Tuning a minibinder against a flavodoxin-like protein

The target is a flavodoxin-like domain-containing protein from Thiotrichales, and the sequence here may be just one domain of it. The site combines a greasy, largely helical patch with neighbouring loops that carry arginine and lysine. The binder has 69 residues and three helices. Every structure below is a computer model, and every binding outcome is predicted from those models rather than measured.

Target sequence: MKLKILVIYASRAGSTQGVAQAIAEELVKRGVTVDMRFILDVKDVSTYHAVIIGSAIRSGRWLPEAIKFVKIHQRQLRKRPVAYFAVGITLYDNRQESRDKILAALKPVCDWVEPVDIGLFAGAMRSRRLKFLGRLLIKFLRVPEGDYRDFPAIRAWAEQLLTKIQLLIKE

Starting binder: SILLEFAKTPAGAFEAIDLLLAAQAQVVIDKFGPDVELPPNYADLPNFTPEDLAEIMRRLEAEVRRRMQ

Predicted complex (target, then binder):
């Protein structure tokens, strides 16, 4: 059976879209039909075998639109495998304490819909995606710009996630 | 300044940018109402007047002070 998987992302600074893209590409490489959608464009999840939902992190939490999406769609999401991912620049150093804070903040979302896995990934800091004041602040504070995304780890997570999804659907 | 102290580490600097982005979004909401659809990219937010910029910075500094207590 050829799986149809929805990859949803919520982003304000753009690095989350690239993570979603890498996940989608890895799934397509393995024979999955994938729709990748910006979260505000998604009205219905019922036609998909599984749903992967990711969001940028702001102040240690998923964006409000991602949290709301799961709450609103929880009945349909519970009918199929769901996975979450979070993308945040504060994960740049891969410390367990940073990961634990994000997992704790995600617990209410997980209580609505229990995911088969959660991916936590570092993001990118790029001034070009900011208004003038943000670009000035980056320069003034000497914010270290860069792409801290670990695409090999993201793709490995997607591969392992697909195996879990296939097992659950086969059952 | 309090902002420089807050942002003296990479983690603090990244958080300062997050707080700035939140302040910008809130100023847009205050101007256009709670139902305004915010664009997915912060670079696409409406242009700010000098008065808006002052309010953004006031909000940022206030939140930084709160976080440092």
């Amino acid at each position: 059976m050829k799986l149809k998987i929805l990859v949803i992302y919520a982003s304000r600074a753009g690095s989350t879209q690239g993570v979603a893209q890498a996940i989608a590409e890895e799934l397509v490489k393995r024979g999955v039909t994938v729709d990748m959608r910006f979260i505000l464009d998604v009205k219905d999840v019922s036609t998909y075998h599984a749903v992967i939902i990711g969001s940028a992190i702001r102040s240690g939490r998923w964006l409000p639109e991602a949290i709301k999406f799961v709450k609103i769609h929880q009945r349909q999401l519970r009918k199929r495998p769901v996975a979450y991912f979070a993308v945040g620049i504060t994960l740049y150093d891969n410390r367990q304490e940073s990961r634990d804070k994000i997992l704790a903040a995600l617990k209410p979302v997980c209580d609505w819909v229990e995911p088969v896995d959660i991916g936590l990934f570092a993001g990118a800091m790029r001034s070009r995606r900011l208004k003038f004041l943000g670009r000035l602040l980056i320069k003034f504070l000497r914010v270290p710009e860069g792409d801290y995304r670990d695409f090999p780890a993201i793709r490995a997570w997607a591969e392992q996630l697909l195996t879990k999804i296939q097992l659950l659907i086969k059952e | 300044s309090i902002l420089l102290e807050f942002a003296k580490t990479p983690a603090g600097a990244f958080e300062a940018i997050d707080l700035l982005l939140a302040a910008q979004a809130q100023v847009v909401i205050d101007k256009f109402g709670p139902d305004v659809e915010l664009p997915p990219n912060y670079a696409d937010l409406p242009n700010f007047t000098p008065e808006d910029l002052a309010e953004i910075m006031r909000r940022l500094e206030a939140e930084v002070r709160r976080r440092m207590q």

At the start, the binder's first two helices cover the greasy patch, including target M125, L137, L141 and V143. Its long loop runs past target R12, R129 and K131, and its third helix rests on target L133. Each design is compared with the parent sequence, meaning the best one so far. All mutations are in the binder.

1. For the L4R/L19M/L20F variant, the predicted strength of binding grows. In helix 2, F20 keeps the leucine's contacts with target L133 and L137 and also reaches G134, where the lack of a side chain plausibly leaves room for a ring. R4, in helix 1, still lies against target F140 but brings a positive charge near target R142. M19 only grazes target S59, as the leucine did. The ring is an appealing explanation, though no mutation is tested alone. This becomes the parent sequence.

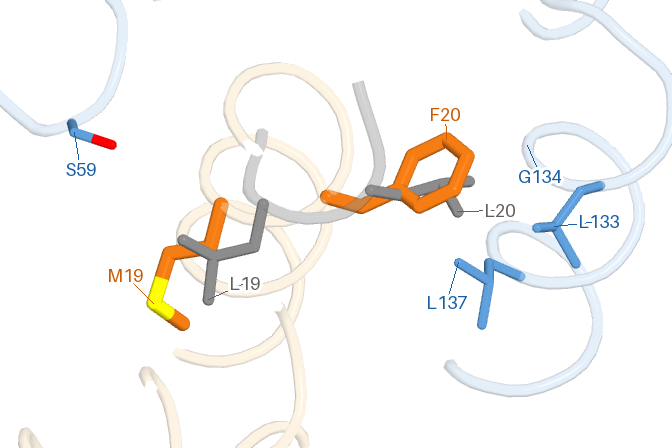
L20F and L19M beside target S59, L133, G134 and L137, with old side chains in gray, new ones in orange and target residues in blue. Only one of the repeated predictions is pictured each time, with dashes for its possible hydrogen bonds; some don't hold up in repeat predictions, and the text doesn't count them.

2. The E15Y/I17F/A43F variant is predicted to bind the target worse. Y15 adds a hydrogen bond to target S98, but F17 gives up the isoleucine's contacts with target L141 and V143 while picking up L130. In the loop, F43 moves onto target L133 and G134 and loses the alanine's backbone hydrogen bonds to target R129 and K131. Binder D18 also loses its salt bridge to target R58. The added bulk may cost more in fit than it gains in surface, and the parent sequence stays.

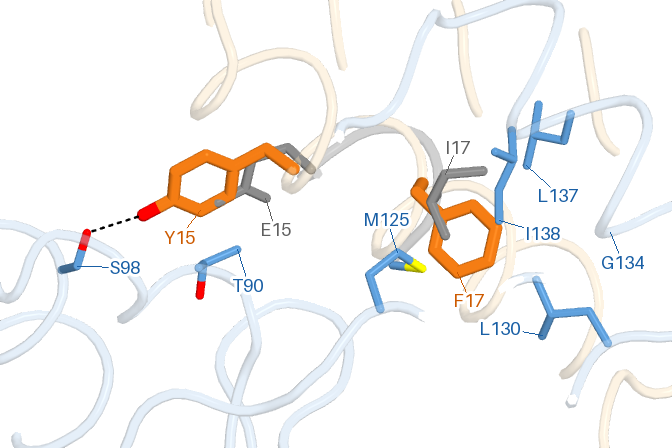
I17F and E15Y with target T90, S98, M125, L130, L137 and I138.

3. F14Q probably leaves the binder holding the target far less tightly, since the model no longer finds a reliable bound arrangement. In the parent sequence, F14 on helix 2 sits among target I89, Y92, M125, V143, P144 and Y148. A polar amide is a poor substitute for a ring in such greasy surroundings, so this single mutation suggests that F14 is an anchor.

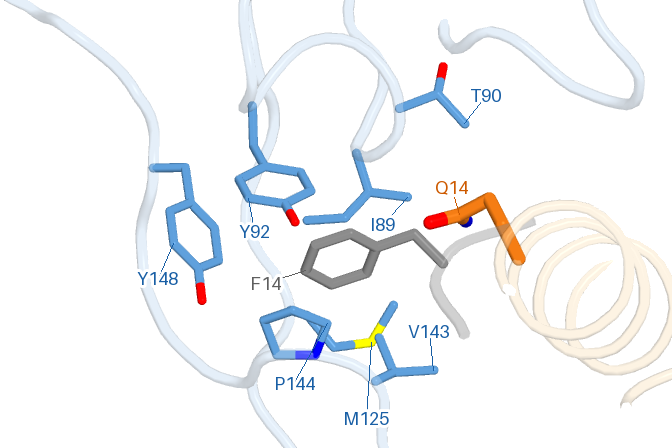
F14Q among target I89, Y92, M125, V143, P144 and Y148.

4. The predicted effect of I56A is strongly unfavorable for binding, with no convincing complex. I56, in helix 3, only brushes target L133, so its contacts don't explain the loss. Perhaps it supports the binder's own fold. The isoleucine stays.

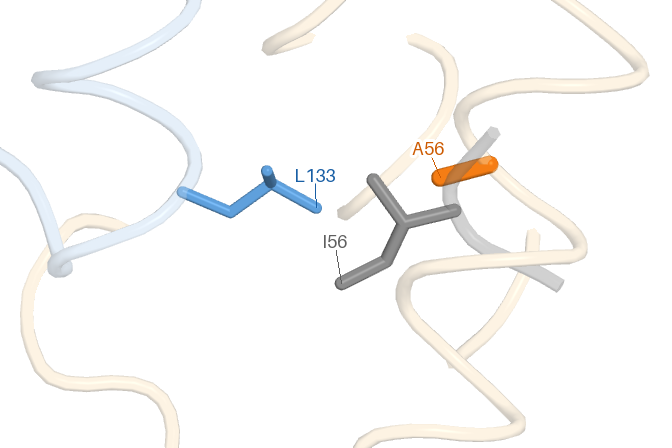
I56A next to target L133.

5. It would seem that N41Y leaves predicted affinity for the target lower. The loop residue N41 makes a backbone hydrogen bond with target R12, whereas Y41 hardly meets that residue. Binder P40 and Y42 lose their backbone bonds to target A13 and R12, respectively, and binder L38 comes off R12. The tyrosine appears to unsettle this stretch of loop, and it is not kept.

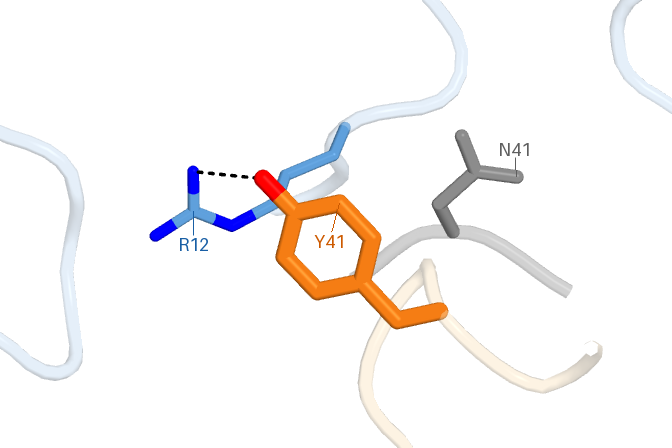
N41Y near target R12, with the old binder laid onto the new pose.

6. For the R4M/A13V/Y42L variant, predicted binding strength shrinks sharply, and the binder cannot be placed with confidence. In the parent sequence, R4 lies on target F140, binder A13 on target V143, and Y42 both rests on and hydrogen bonds to target R12. Valine might crowd the first helix 2 contact, or leucine might suit the polar loop site poorly, but the causes can't be separated. None is carried forward.

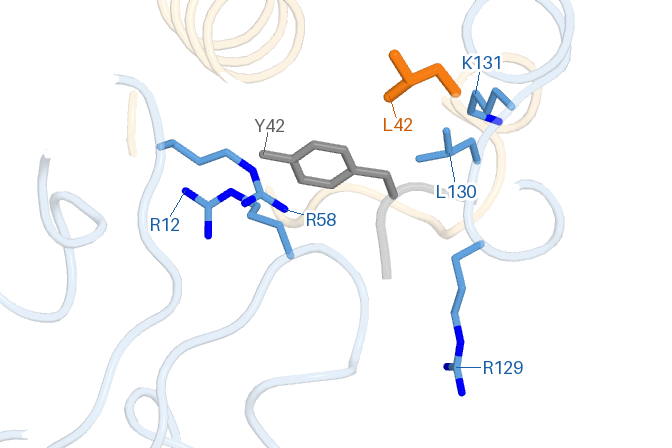
Y42L with target R12, R58, R129, L130 and K131, the variant laid onto the earlier design's pose.

7. The A16M/A25L/Y42F variant is expected to bind the target much worse, and it yields no trustworthy complex. The two helix 2 alanines lie at the edge of target L141 and R12, respectively, and larger side chains may not fit. F42 also lacks the hydroxyl that lets tyrosine hydrogen bond through its side chain. Any of these could matter, and all are dropped.

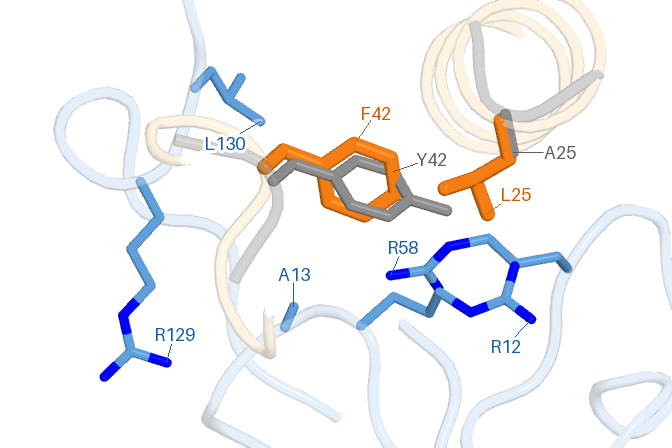
Y42F and A25L with target R12, A13, R58, R129 and L130.

8. In the model, A7V probably leaves the binder attached far less tightly, with no dependable binding position. A7, in helix 1, sits directly against target L141. Valine is only a little larger, but it branches close to the backbone and is less comfortable in a helix. I read this as a tight spot, and the alanine stays.

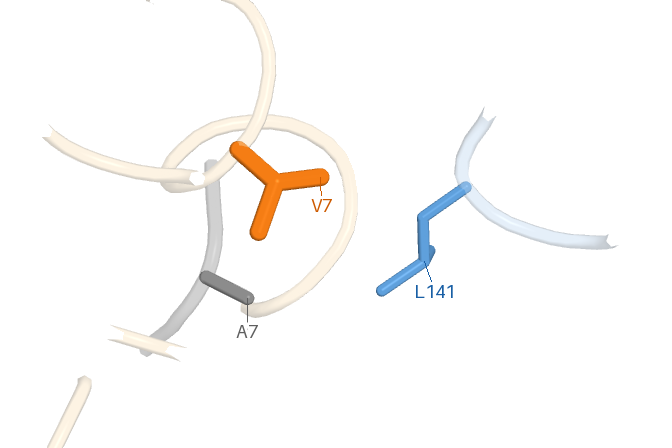
A7V against target L141.

9. L3I/A7F/I17R comes out as strongly unfavorable for predicted binding, and no clear complex forms. L3 and A7 both meet target L141 in the parent sequence, and a ring at position 7 could crowd it. I17R puts a charge where isoleucine nestles against target M125, L137, I138, L141 and V143. Either looks costly, though neither is isolated here. The parent sequence is unchanged.

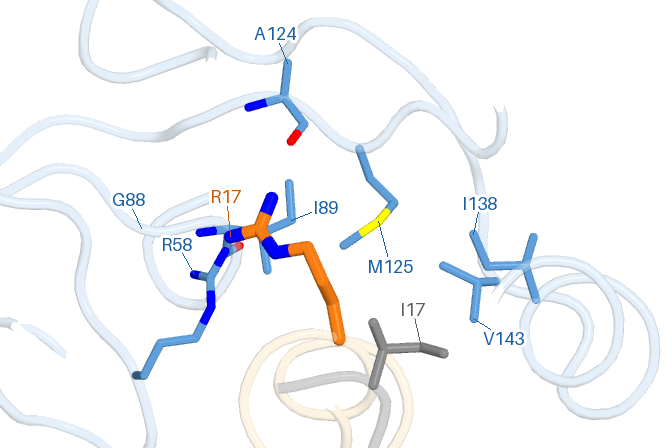
I17R with target R58, I89, M125, I138 and V143, the variant laid onto the earlier design's pose.

10. It would seem that R4N/A16D/L38I leaves modelled affinity much lower, without a settled bound arrangement. Asparagine has less reach than R4 for covering target F140, D16 puts a charge near greasy target L141, and I38 reshapes a loop contact with target R12. These are only possible causes, and the set is discarded.

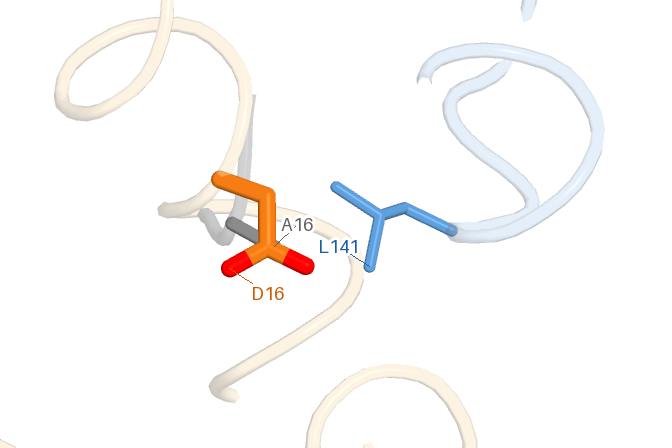
A16D near target L141.

11. For the Y42D variant, the computed strength of binding grows. D42 keeps the backbone hydrogen bond and the packing with target R12. It gives up the tyrosine's other hydrogen bond to R12 and forms a salt bridge with target R58, while binder D18 loses its own bridge to R58. This is a lone mutation, and the likely lesson is that an acid suits this arginine-rich spot better than a ring does. It becomes the parent sequence.

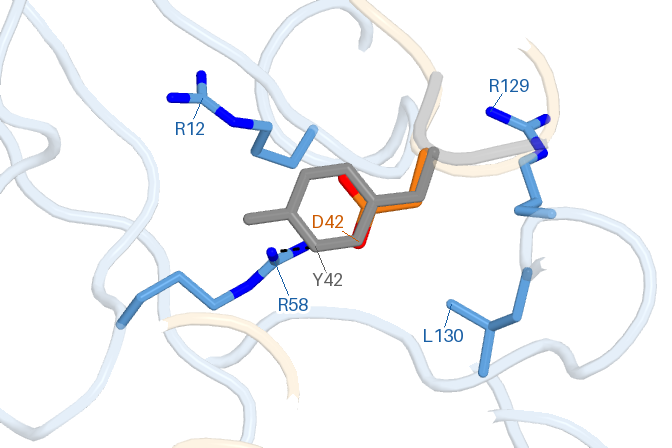
Y42D with target R12, R58, R129 and L130.

12. The R4D/A7M/F14Y variant is predicted to bind the target far worse, with no credible placement. R4 in the parent sequence lies on target F140 and hydrogen bonds to its backbone, a role aspartate is unlikely to fill even if its charge suits target R142. M7 adds bulk against target L141, and Y14 adds a hydroxyl in the greasy pocket. The blame can't be assigned, and none is kept.

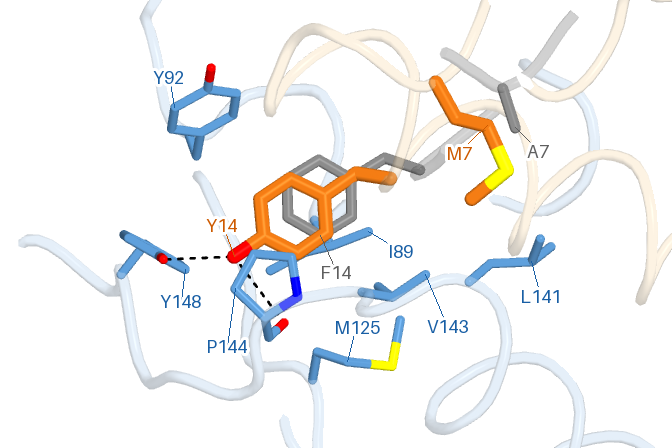
F14Y and A7M with target I89, Y92, M125, L141, V143, P144 and Y148.

13. M19L/P40K/D52E probably leaves the binder gripping the target more tightly in the model. In the loop, K40 keeps the proline's contact with target F38 and its backbone bond to target R12, loses the one to target A13, and gains a hydrogen bond to target Y9. A long side chain with a polar tip plausibly serves both aromatic residues. L19 still only skims target S59, and position 52 has no lasting target contact before or after. Elsewhere, binder A11 gains contact with target Y92, while the loop loses some hold on target K131. All three mutations enter the parent sequence.

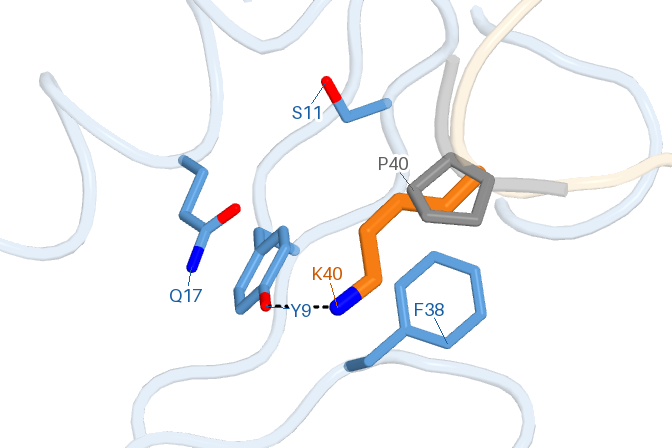
P40K with target Y9, S11, Q17 and F38.

14. The predicted effect of I2V/N41F/L53N is favorable for binding. N41 has only glancing contacts by this point, whereas F41 settles against target A13 and R129. N53 touches target L133 as the leucine did, and position 2 stays clear of the target. Binder A43 also regains its backbone bond to target K131. The ring may be what helps, yet tyrosine here was unfavorable in design 5. The difference could lie in the hydroxyl, the since-altered neighbours at 40 and 42, or the accompanying mutations. This is the new parent sequence.

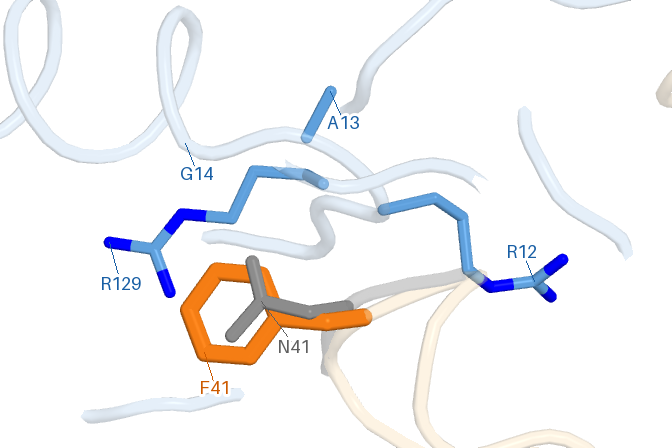
N41F with target R12, A13, G14 and R129.

15. It would seem that F20L/K40P/N53T leaves predicted affinity far lower. L20 keeps target L133 and L137 but no longer reaches G134. P40 loses the lysine's contacts with target Y9 and F38 and its backbone bond to target R12, and binder D42 loses its salt bridge to target R58. T53 still touches target L133. Two of these mutations undo earlier ones, which supports keeping F20 and K40 without showing which matters more.

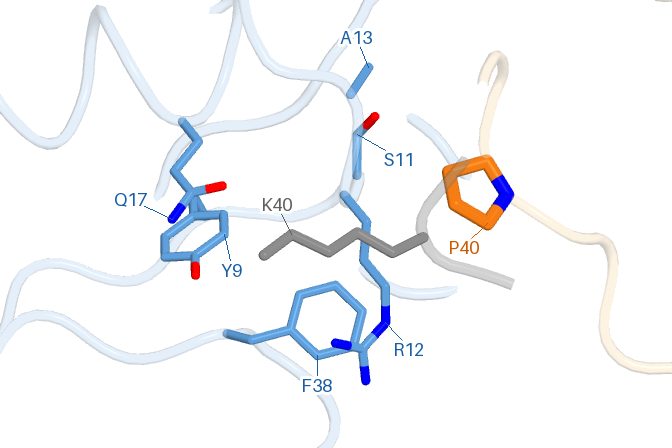
K40P with target Y9, S11, R12, A13, Q17 and F38.

16. For the Q24I/L45R/F48M variant, predicted binding strength falls steeply, and the model offers no firm complex. In the parent sequence, loop residues L45 and F48 lie against target K131, L45 also bonds to it through the backbone, and Q24 is at its fringe. Arginine could repel that lysine, and methionine removes a flat surface for its chain to rest on. Both are inferences, and the parent sequence stands.

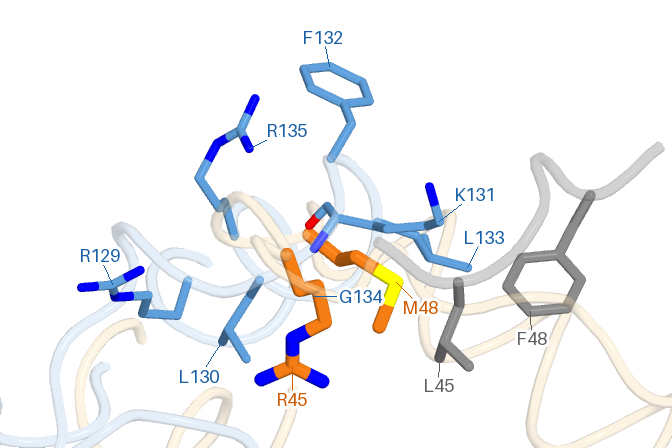
L45R and F48M with target R129 through R135, the variant laid onto the earlier design's pose.

17. The A11P/A22S/E37T variant is predicted to bind the target worse. P11, like the alanine, makes only light contact with target Y92 and R95, and S22 gains a hydrogen bond to target S59. In the loop, however, T37 mostly loses the glutamate's contact with target L40, and binder K40 loses its backbone bond to target R12. The new bond apparently doesn't make up for a looser loop, and the variant is set aside.

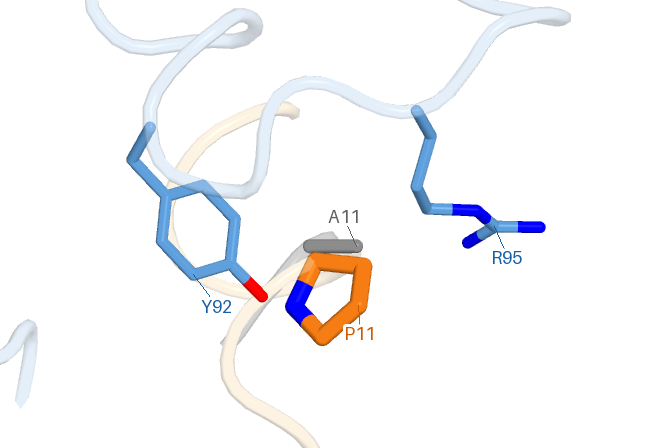
A11P near target Y92 and R95.

The best overall is design 14, which is predicted to bind far better than the start and has a confidently modelled interface. Its net mutations are I2V/L4R/L20F/P40K/N41F/Y42D/D52E/L53N.

Final binder: SVLREFAKTPAGAFEAIDLFLAAQAQVVIDKFGPDVELPKFDADLPNFTPEENAEIMRRLEAEVRRRMQ

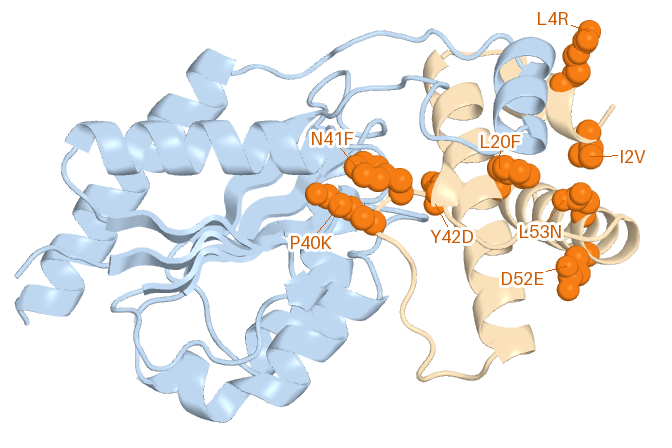
The whole final complex, with the target in pale blue, the binder in pale orange and side chains that differ from the start as orange spheres.

So what does this target want? On its greasy patch, the predictions favor hydrophobic binder side chains of the right size: phenylalanine at 14 among target I89, Y92 and Y148, isoleucine at 17 against target M125 and I138, phenylalanine at 20 over target G134, and a small alanine at 7 against target L141. They also favor keeping I56, despite its slight contact.

Along the binder's loop, they favor backbone hydrogen bonds to target R12, R129 and K131, with an acid at 42 for target R58. Lysine at 40, phenylalanine at 41 and the retained L45 and F48 look useful too, though that evidence comes from grouped mutations. The things to avoid, as far as the models show, are polar or charged residues at 14 and 17, extra bulk at 7, trimming 56, and changes that pull the loop's backbone away from the target.